# Designing a minibinder for an F420-dependent oxidoreductase

A tryptophan on a glycine-rich loop marks the site studied here, which also offers prolines, backbone groups and positively charged side chains. The target is a TIGR03560 family F420-dependent LLM class oxidoreductase from Actinomycetota.

Target sequence: MRLAFKTKPEHIGWDHMLATWQELDADERYDSAWTFDHFYPIYGGDDGSCLESWVTLGALAQATTRIRVGSMVNAAPYRHPGLFAAMASTLDIVSCGRLELGLGCGWNLNEAGAYGIDIGSVKDRQDRFSEYLQCVRSLLSEPVTDFAGRFYTLTGARNEPKGPQQPAPPIVIGGTGPKRTLPLVAQHADHWNYPGVPVAGGPAEGLRAGLDRLAECCDEIGRDPAEIVSSTHIFYSPAEPLDGPVAEASALRDAGLDIAILYPSDAGYTPESVHDAADAFEHLLGD

Starting 88-residue minibinder: MSESELLELAEELLEDLEEMMEEADPDDDEFRELQSKFFDAVQEYIENDDDSNEEDDEEMDEIMQKAMKAFKPYSERSYFYFIFYFFY

Co-folded model of the target and the binder:
């Protein structure tokens, strides 16, 4: 099992976030670092500060040299697929091939409504997301893209320069929907994020069920399910011992989890404390 | 179930969840089962590719937004903190 870290970009100073990512970069036990794509805080309330995802990632990618970087996940309705692909190719270059592309259909009506961004109905978001993935993948890999859908039209579209990751940076998709979402993971993703949905047997049972359904989706299209890595968030409180989070990660590893994403509840941790957190999980890491 | 039946079920389950959350233990099997049923009803509605009534889609969105607001205080606790991320 591998280790990652996700920093909430809400209620945090830039210097704190930057220092945290530099400490993560210095600790080879962390494979990747993550932020999220929201305009407002999403935990505990929507008042206060939230750093913008792409400007933040650009600065963090330049300030690091080893760790993989991404946003888990970008809301597809917030950026046209042409703009997104251009930013992705550029950031893949800036990061020297360390970018991972987390993508989702969007859900936050509160902040989207405040900005006048129409994210569509619950049904339209799924259809739009399917088109978004096709547009972005083609713009990242092909010299010219033509697309004609319900939501997007691309006519002789070009996206240059291409990034160093060929045919594209790894695509991350989250969710557990067995009819639409997991089939899209099988078709388009290199990494599946399990959101930890409520099930009677707990997160490890939910993970196993999702992995089994994903393998079925892969078999239906002739894809090897081993090509897709799995991750989930391991929530912890900076003020509390890590024994509970470590036990949760151990159970998830035994259920088939590839990547544990450490996710502190707030910015009450010091940047240096990421090393102590890695120490607590170290016995779970490795082949 | 039809989309209108799923909508009604999700609304009823959310009302039951909101009532229980003031006194619920996060590890209570009945509470977790109710959460699971709510999540399943919403996910089935969203993943249905049949044409739907625009008014029903808007109502499902409102149910989802209500659920996210209701569960936000619990979003940083083990089993509650992913309930509203299942839509991404």
């Amino acid at each position: 099992m591998r280790l990652a870290f996700k920093t909430k970009p809400e209620h945090i100073g830039w210097d704190h976030m930057l220092a945290t990512w530099q400490e993560l970069d210095a600790d080879e036990r962390y494979d990747s670092a993550w932020t999220f794509d929201h305009f407002y805080p999403i935990y505990g309330g929507d008042d206060g500060s939230c750093l913008e995802s792409w400007v933040t990632l650009g600065a963090l990618a330049q300030a690091t040299t080893r760790i993989r970087v991404g946003s888990m996940v970008n809301a597809a309705p917030y950026r046209h697929p042409g703009l997104f692909a251009a930013m992705a190719s550029t950031l893949d270059i800036v990061s020297c091939g360390r970018l991972e592309l987390g993508l989702g259909c969007g859900w936050n009506l509160n902040e989207a409504g405040a900005y006048g961004i129409d994210i569509g109905s619950v049904k339209d978001r799924q259809d739009r997301f399917s088109e978004y993935l096709q547009c972005v993948r083609s713009l990242l890999s092909e010299p010219v893209t033509d697309f004609a859908g319900r939501f997007y039209t691309l006519t002789g579209a070009r996206n240059e320069p291409k990034g160093p990751q060929q045919p594209a940076p790894p695509i991350v998709i989250g969710g557990t929907g067995p009819k639409r979402t997991l089939p899209l993971v099988a078709q388009h993703a290199d990494h599946w994020n399990y959101p930890g949905v409520p099930v009677a047997g707990g997160p490890a049972e939910g993970l196993r069920a999702g992995l089994d359904r994903l393998a079925e989706c892969c078999d239906e299209i002739g894809r090897d399910p081993a090509e897709i890595v799995s991750s989930t968030h391991i929530f912890y409180s900076p003020a509390e011992p890590l024994d509970g989070p470590v036990a949760e990660a151990s159970a998830l590893r035994d259920a088939g989890l590839d990547i544990a994403i450490l996710y502190p509840s707030d910015a009450g941790y010091t940047p240096e404390s990421v090393h102590d957190a890695a120490d607590a999980f170290e016995h779970l890491l490795g082949d | 179930m039809s989309e209108s039946e799923l909508l009604e079920l999700a609304e009823e389950l959310l009302e039951d969840l909101e009532e229980m959350m003031e006194e619920a233990d996060p590890d209570d099997d009945e509470f977790r089962e109710l959460q699971s049923k709510f999540f399943d009803a919403v996910q089935e509605y969203i993943e249905n590719d049949d044409d739907s009534n625009e008014e029903d889609d808007e109502e499902m969105d409102e149910i989802m937004q209500k659920a996210m607001k209701a569960f936000k205080p619990y979003s940083e606790r083990s089993y509650f903190y992913f309930i509203f991320y299942f839509f991404y």

Every structure and every effect on binding below comes from computation rather than measurement. Mutations are always in the binder, and each trial is built on and compared with the best design so far. Only improvements are carried forward.

## Trial 1

Glu3 forms a salt bridge with target Lys123, while Tyr79 has no stable contact. What follows from Glu3 to Gln and Tyr79 to Val?

Prediction: Predicted binding is essentially unchanged. Gln3 only grazes Lys123 and Val79 finds no partner, so the salt bridge seems dispensable.

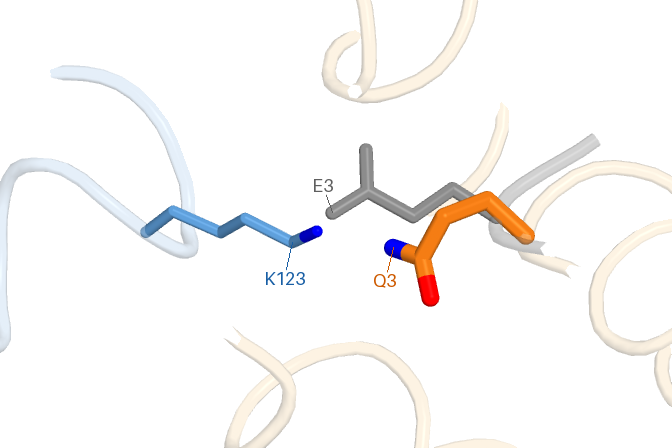
Glu3 to Gln beside target Lys123, with the old side chain gray, the new one orange and the target blue. Dashes in these pictures mark polar contacts in a single prediction; the text follows the consensus of the predictions, so the two can differ.

## Trial 2

Tyr45 rests against target Val122 and Lys123, and Asn48 brushes Lys123. How do Tyr45 to Phe and Asn48 to Ser fare?

Prediction: Predicted affinity stays about level. Both positions keep their contacts, suggesting that the tyrosine hydroxyl adds little.

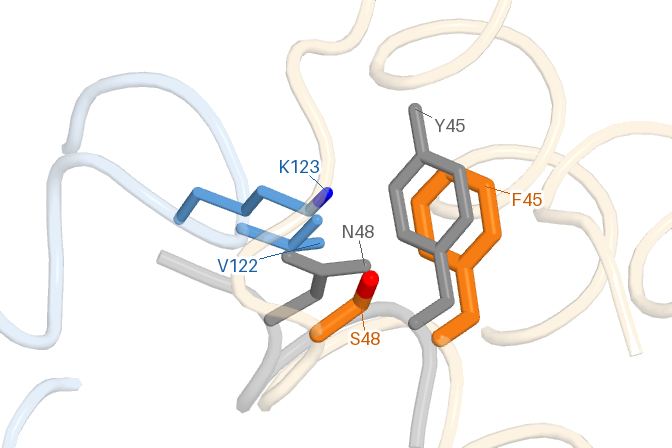
Tyr45 to Phe and Asn48 to Ser, with target Val122 and Lys123.

## Trial 3

In a binder loop, Asp51 has no lasting contact and Ser52 grazes target Lys123. What do Asp51 to Pro and Ser52 to Phe do?

Prediction: The pair is predicted to impair binding. Phe52 merely skims target Ser121 and Asp124, while binder Gln43 and Glu47 lose hydrogen bonds. The altered loop may disturb the preceding helix.

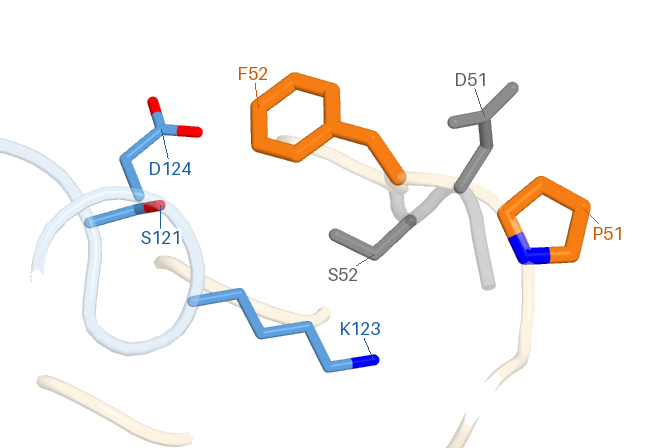
Asp51 to Pro and Ser52 to Phe, with target Ser121, Lys123 and Asp124.

## Trial 4

Tyr79 has no steady partner, whereas Tyr88 contacts target Val73, Gly174 and Pro195 and hydrogen-bonds to Asn193. What happens with Tyr79 to Phe and Tyr88 to Gly?

Prediction: Predicted binding is improved, and both mutations are kept. The binder shifts, Phe79 meets target Tyr43, and Gly88 makes only faint contacts. New aromatic packing, less bulk at the terminus, or both may be responsible.

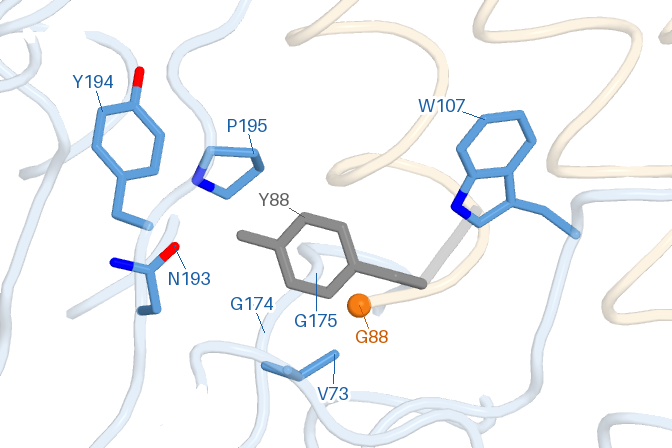
Tyr88 to Gly, with target Val73, Gly174, Asn193 and Pro195.

## Trial 5

Met60 grazes target Val122, and Phe79 lies against target Tyr43. What is the effect of Met60 to Tyr and Phe79 to Gln?

Prediction: Predicted affinity decreases. The binder moves and Tyr60 settles against Val122, but Gln79 has no stable contact. Losing the ring against Tyr43 is a plausible cost.

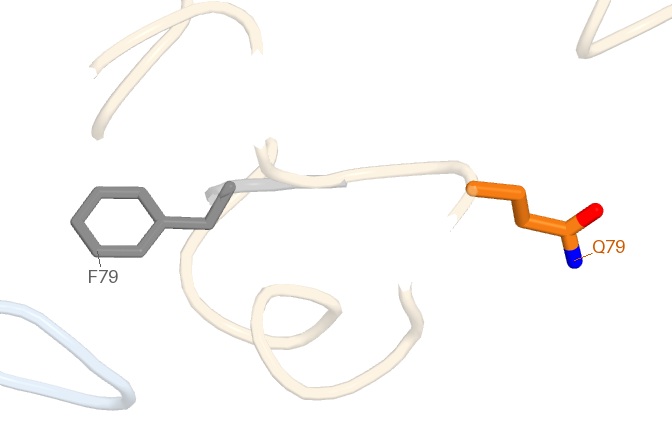
Phe79 to Gln, with the old binder laid onto the new pose.

## Trial 6

Asp57 touches target Ser121. Glu76 forms a salt bridge with target Lys8 and contacts Tyr43, Phe235 and Ser265. What do Asp57 to Ser and Glu76 to Lys bring?

Prediction: The design is predicted to bind more weakly. Both new residues make only glancing contacts. The charge reversal probably matters, since lysine cannot pair with Lys8.

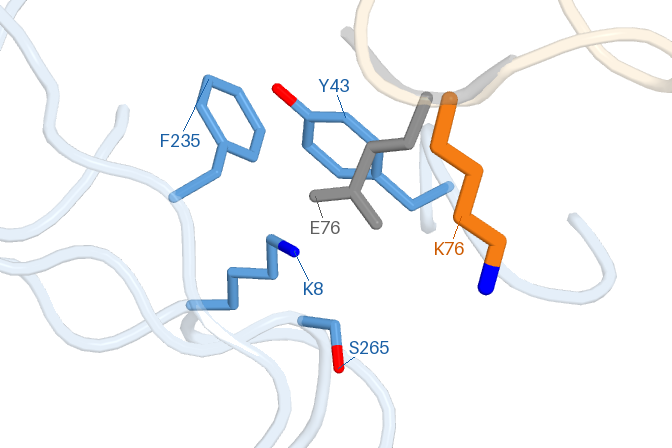
Glu76 to Lys, with target Lys8, Tyr43, Phe235 and Ser265.

## Trial 7

Phe39 meets target Pro198, while Arg77 lies against target Phe235 and pairs with Glu248. How do Phe39 to Leu and Arg77 to Tyr compare?

Prediction: Predicted binding is reduced. Both replacements preserve their packing, but the salt bridge disappears and binder Phe79 leaves target Tyr43. Either loss could contribute.

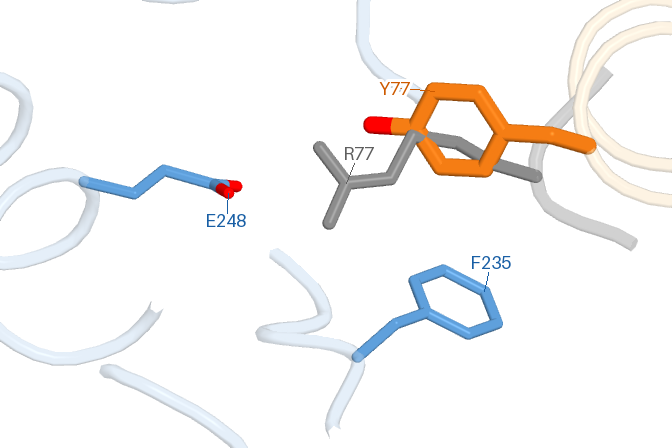
Arg77 to Tyr, with target Phe235 and Glu248.

## Trial 8

Arg32 skims target Pro198, and Gly88 skims target Val73, Gly174 and Gly175. What comes of Arg32 to Leu and Gly88 to Leu?

Prediction: Predicted affinity hardly moves. Leu32 rests on Pro198, and Leu88 on Val73 and Gly174. The contacts do not explain why this extra packing earns nothing.

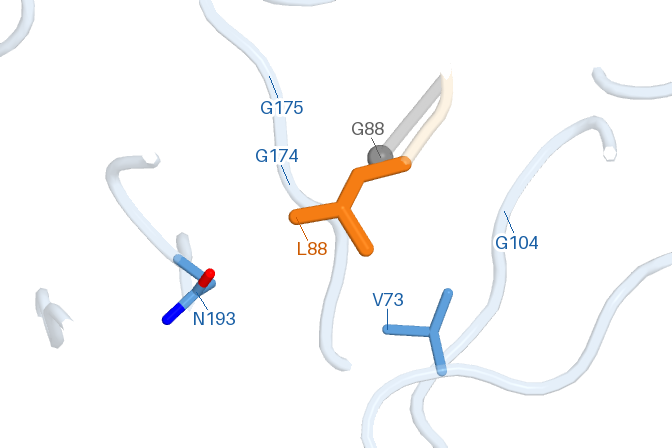
Gly88 to Leu, with target Val73, Gly174 and Gly175.

## Trial 9

Glu47 hydrogen-bonds to the backbone of target Lys179 and Arg180. Phe87 lies along target Cys105, Gly106 and Trp107. What about Glu47 to Tyr and Phe87 to Val?

Prediction: These mutations are predicted to impair binding. Tyr47 keeps some packing but loses the hydrogen bonds, which likely suit a carboxylate facing backbone NH groups. Val87 touches target Gly104 and Trp107 and retains a backbone bond to Cys105, but offers less surface. Either mutation could be responsible.

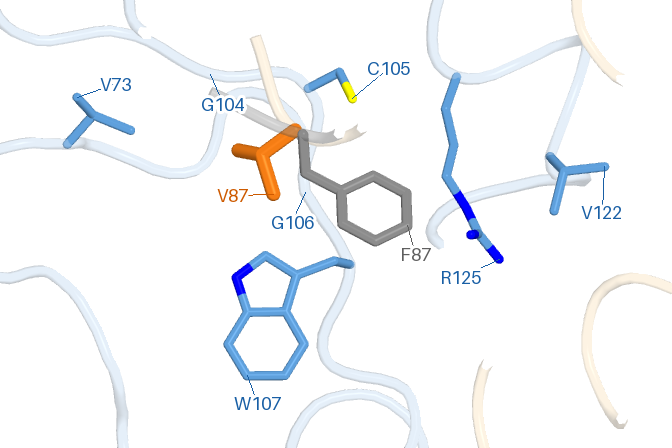
Phe87 to Val, with target Gly104, Cys105, Gly106 and Trp107.

## Trial 10

Phe79 contacts target Tyr43, and Tyr81 contacts target Pro195 and Gly196. What results from Phe79 to Tyr and Tyr81 to Phe?

Prediction: Predicted affinity decreases. The binder repositions, with Tyr79 hydrogen-bonding to target Glu248 and Phe81 meeting target Ile42 and Tyr43. Binder Arg77 loses its salt bridge and packing. Moving one hydroxyl apparently favors a different arrangement of this helix.

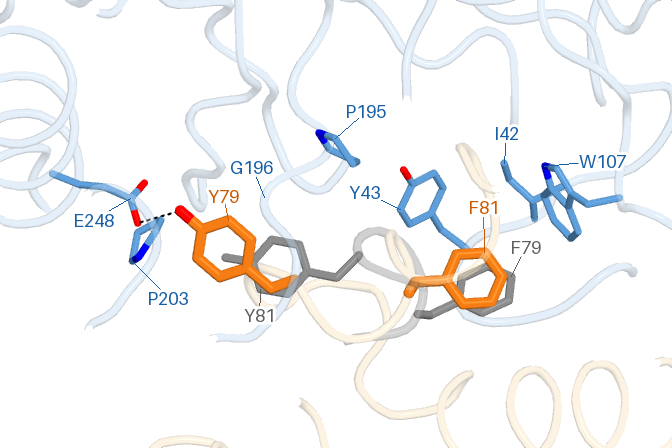
Phe79 to Tyr and Tyr81 to Phe, with the old binder laid onto the new pose near target Ile42, Tyr43, Gly196 and Glu248.

## Trial 11

Asp57 touches target Ser121, while Asp61 bonds to the backbone of target Val122 and pairs with Arg125. How do Asp57 to Ser and Asp61 to Ser fare?

Prediction: Predicted binding is about the same. Both serines make little contact, though new hydrogen bonds from binder Asp50 and Ser52 to target Lys123 may compensate. Tolerance of Ser57 here points toward Lys76 as the problem in trial 6.

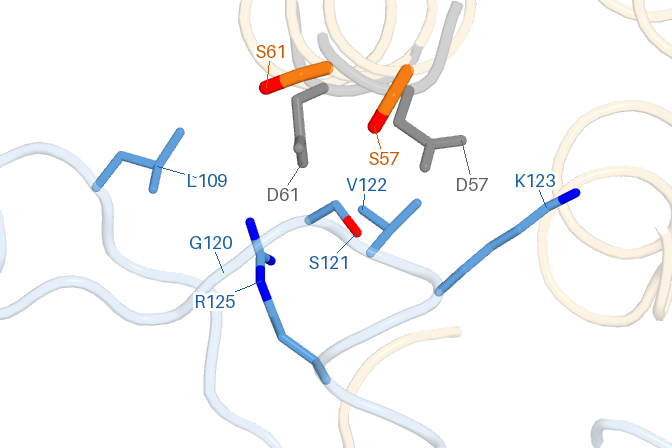
Asp57 to Ser and Asp61 to Ser, with target Ser121, Val122 and Arg125.

## Trial 12

Asp49 brushes target Arg180, and Phe84 sits against target Met72, Pro195 and His233. What do Asp49 to Ala and Phe84 to Met do?

Prediction: Predicted affinity holds roughly steady. Ala49 has no stable partner and Met84 keeps only Pro195, so the ring's other contacts appear expendable.

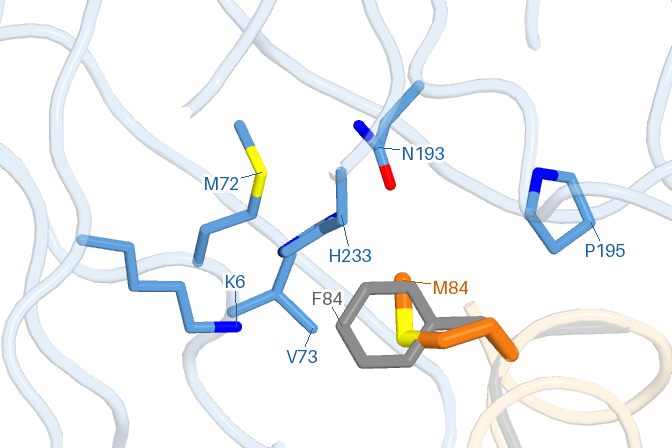
Phe84 to Met, with target Met72, Pro195 and His233.

## Trial 13

Gln43 touches target Gly177, and Phe87 lines target Cys105, Gly106 and Trp107. What follows from Gln43 to Arg and Phe87 to Tyr?

Prediction: The variant is predicted to bind more weakly. The contacts leave this unexplained, since they persist and Arg43 adds target Pro178. A poorly accommodated hydroxyl or positive charge near a basic target loop might be to blame.

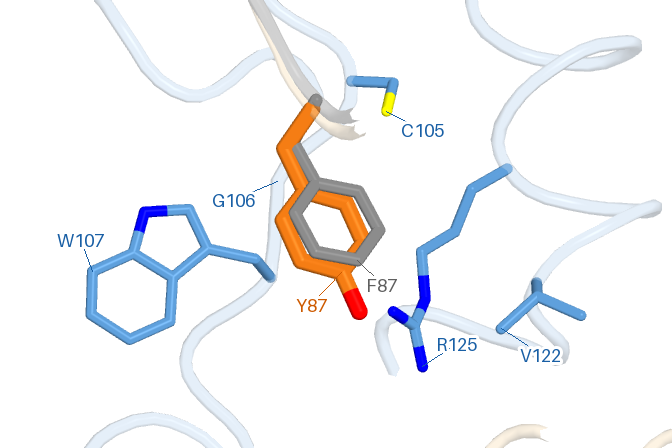
Phe87 to Tyr, with target Cys105, Gly106 and Trp107.

## Trial 14

Lys72 bonds to the backbone of target Ile42 and touches Tyr43. Phe80 nestles among target Pro195, His233, Phe235 and Tyr263. What happens with Lys72 to Ile and Phe80 to Val?

Prediction: Predicted binding is largely unchanged. Val80 retains only Phe235, while Ile72 rests against Ile42 and Tyr43. New hydrophobic contact with Ile42, also made by binder Phe79, may offset the losses.

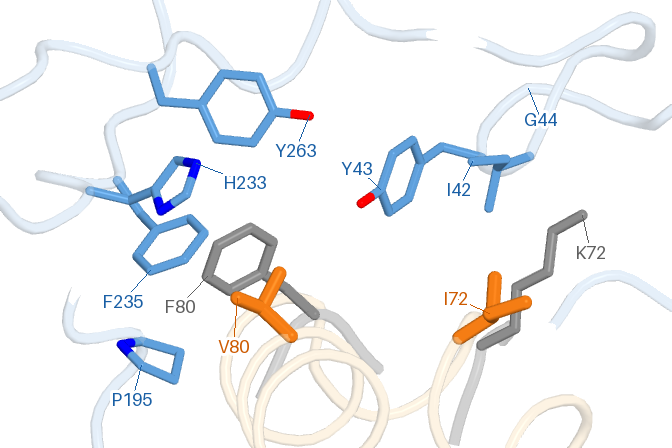
Lys72 to Ile and Phe80 to Val, with target Ile42, Tyr43, His233 and Phe235.

## Trial 15

Glu3 pairs with target Lys123, and Gln35 leans on target Pro198. What is the effect of Glu3 to Gln and Gln35 to His?

Prediction: Predicted affinity remains similar. Both contacts fade to a light touch, again suggesting that this salt bridge matters little.

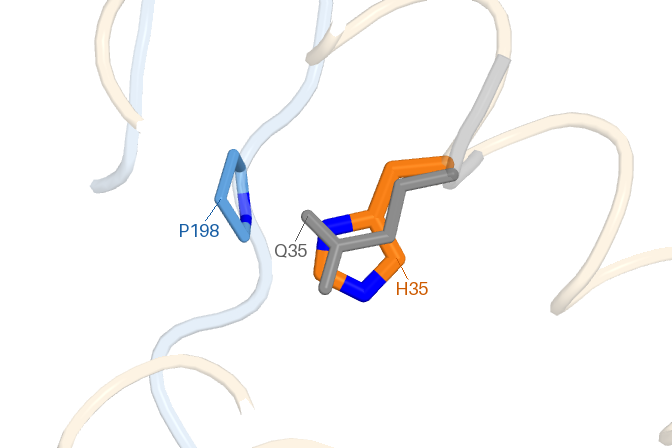
Gln35 to His, with target Pro198.

## Trial 16

Phe84 contacts target Met72, Pro195 and His233, and Tyr85 contacts target Thr176, Pro195 and Val197. What comes of Phe84 to His and Tyr85 to Lys?

Prediction: Predicted affinity increases, and both mutations are carried forward. His84 keeps Pro195, while Lys85 makes two hydrogen bonds with Thr176, one between backbones. Polar pairing may suit this loop, although neither mutation is tested alone.

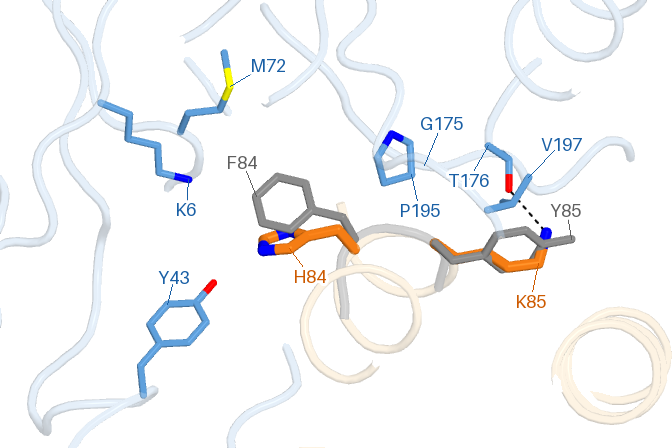
Phe84 to His and Tyr85 to Lys, with target Met72, Thr176, Pro195 and Val197.

## Trial 17

Asp61 forms a salt bridge with target Arg125, and Tyr81 lies along target Pro195 through Pro198. How do Asp61 to Gln and Tyr81 to Gln fare?

Prediction: The pair is predicted to improve binding and is kept. Gln61 hydrogen-bonds to Arg125 and reaches target Leu109. Gln81 bonds to the backbone of target Gly196 while touching Val197. Either glutamine may help by combining packing with a hydrogen bond.

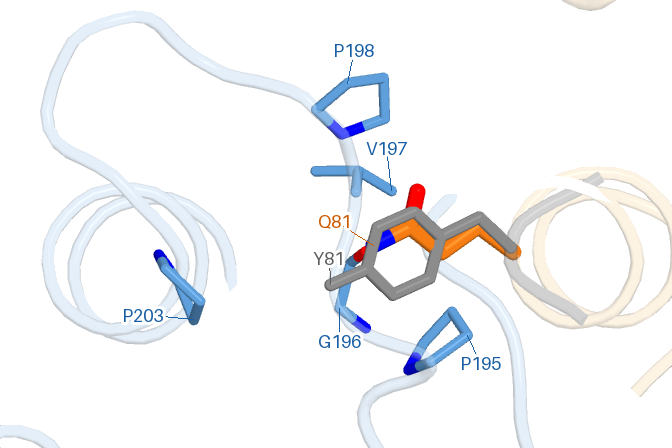
Tyr81 to Gln, with target Pro195, Gly196, Val197 and Pro198.

## The final design

The best design overall comes from trial 17 and is predicted to bind far more tightly than the start. It carries Asp61 to Gln, Tyr79 to Phe, Tyr81 to Gln, Phe84 to His, Tyr85 to Lys and Tyr88 to Gly, and its interface is modelled with confidence.

Final sequence: MSESELLELAEELLEDLEEMMEEADPDDDEFRELQSKFFDAVQEYIENDDDSNEEDDEEMQEIMQKAMKAFKPYSERSFFQFIHKFFG

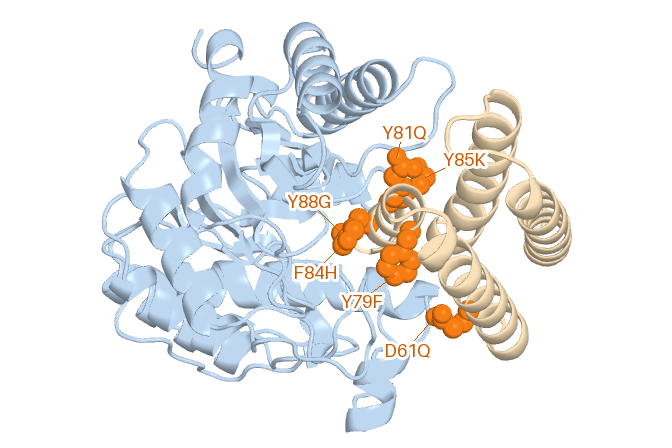
The final complex, with the target pale blue, the binder pale orange and side chains that differ from the start as orange spheres.

## What this target wants

The predictions favor a binder whose last helix mixes aromatic packing with hydrogen bonds to the target's loops. Because mutations come in pairs, preferences at single positions remain inferences.

Phenylalanine is favored at binder positions 79 and 87, against target Tyr43 and Trp107. Polar side chains suit positions 61, 81 and 85, bonding to target Arg125, Gly196 and Thr176 respectively. The predictions also favor three charged binder residues: Glu47 at the backbone of target Lys179 and Arg180, Glu76 opposite target Lys8, and Arg77 opposite target Glu248.

There is more latitude at binder positions 3, 35 and 84, and position 88 accepts glycine or leucine. The predictions argue against disrupting the three charged contacts, replacing either favored phenylalanine even with tyrosine, or placing proline and phenylalanine together at loop positions 51 and 52. Extra packing alone does not reliably raise predicted affinity.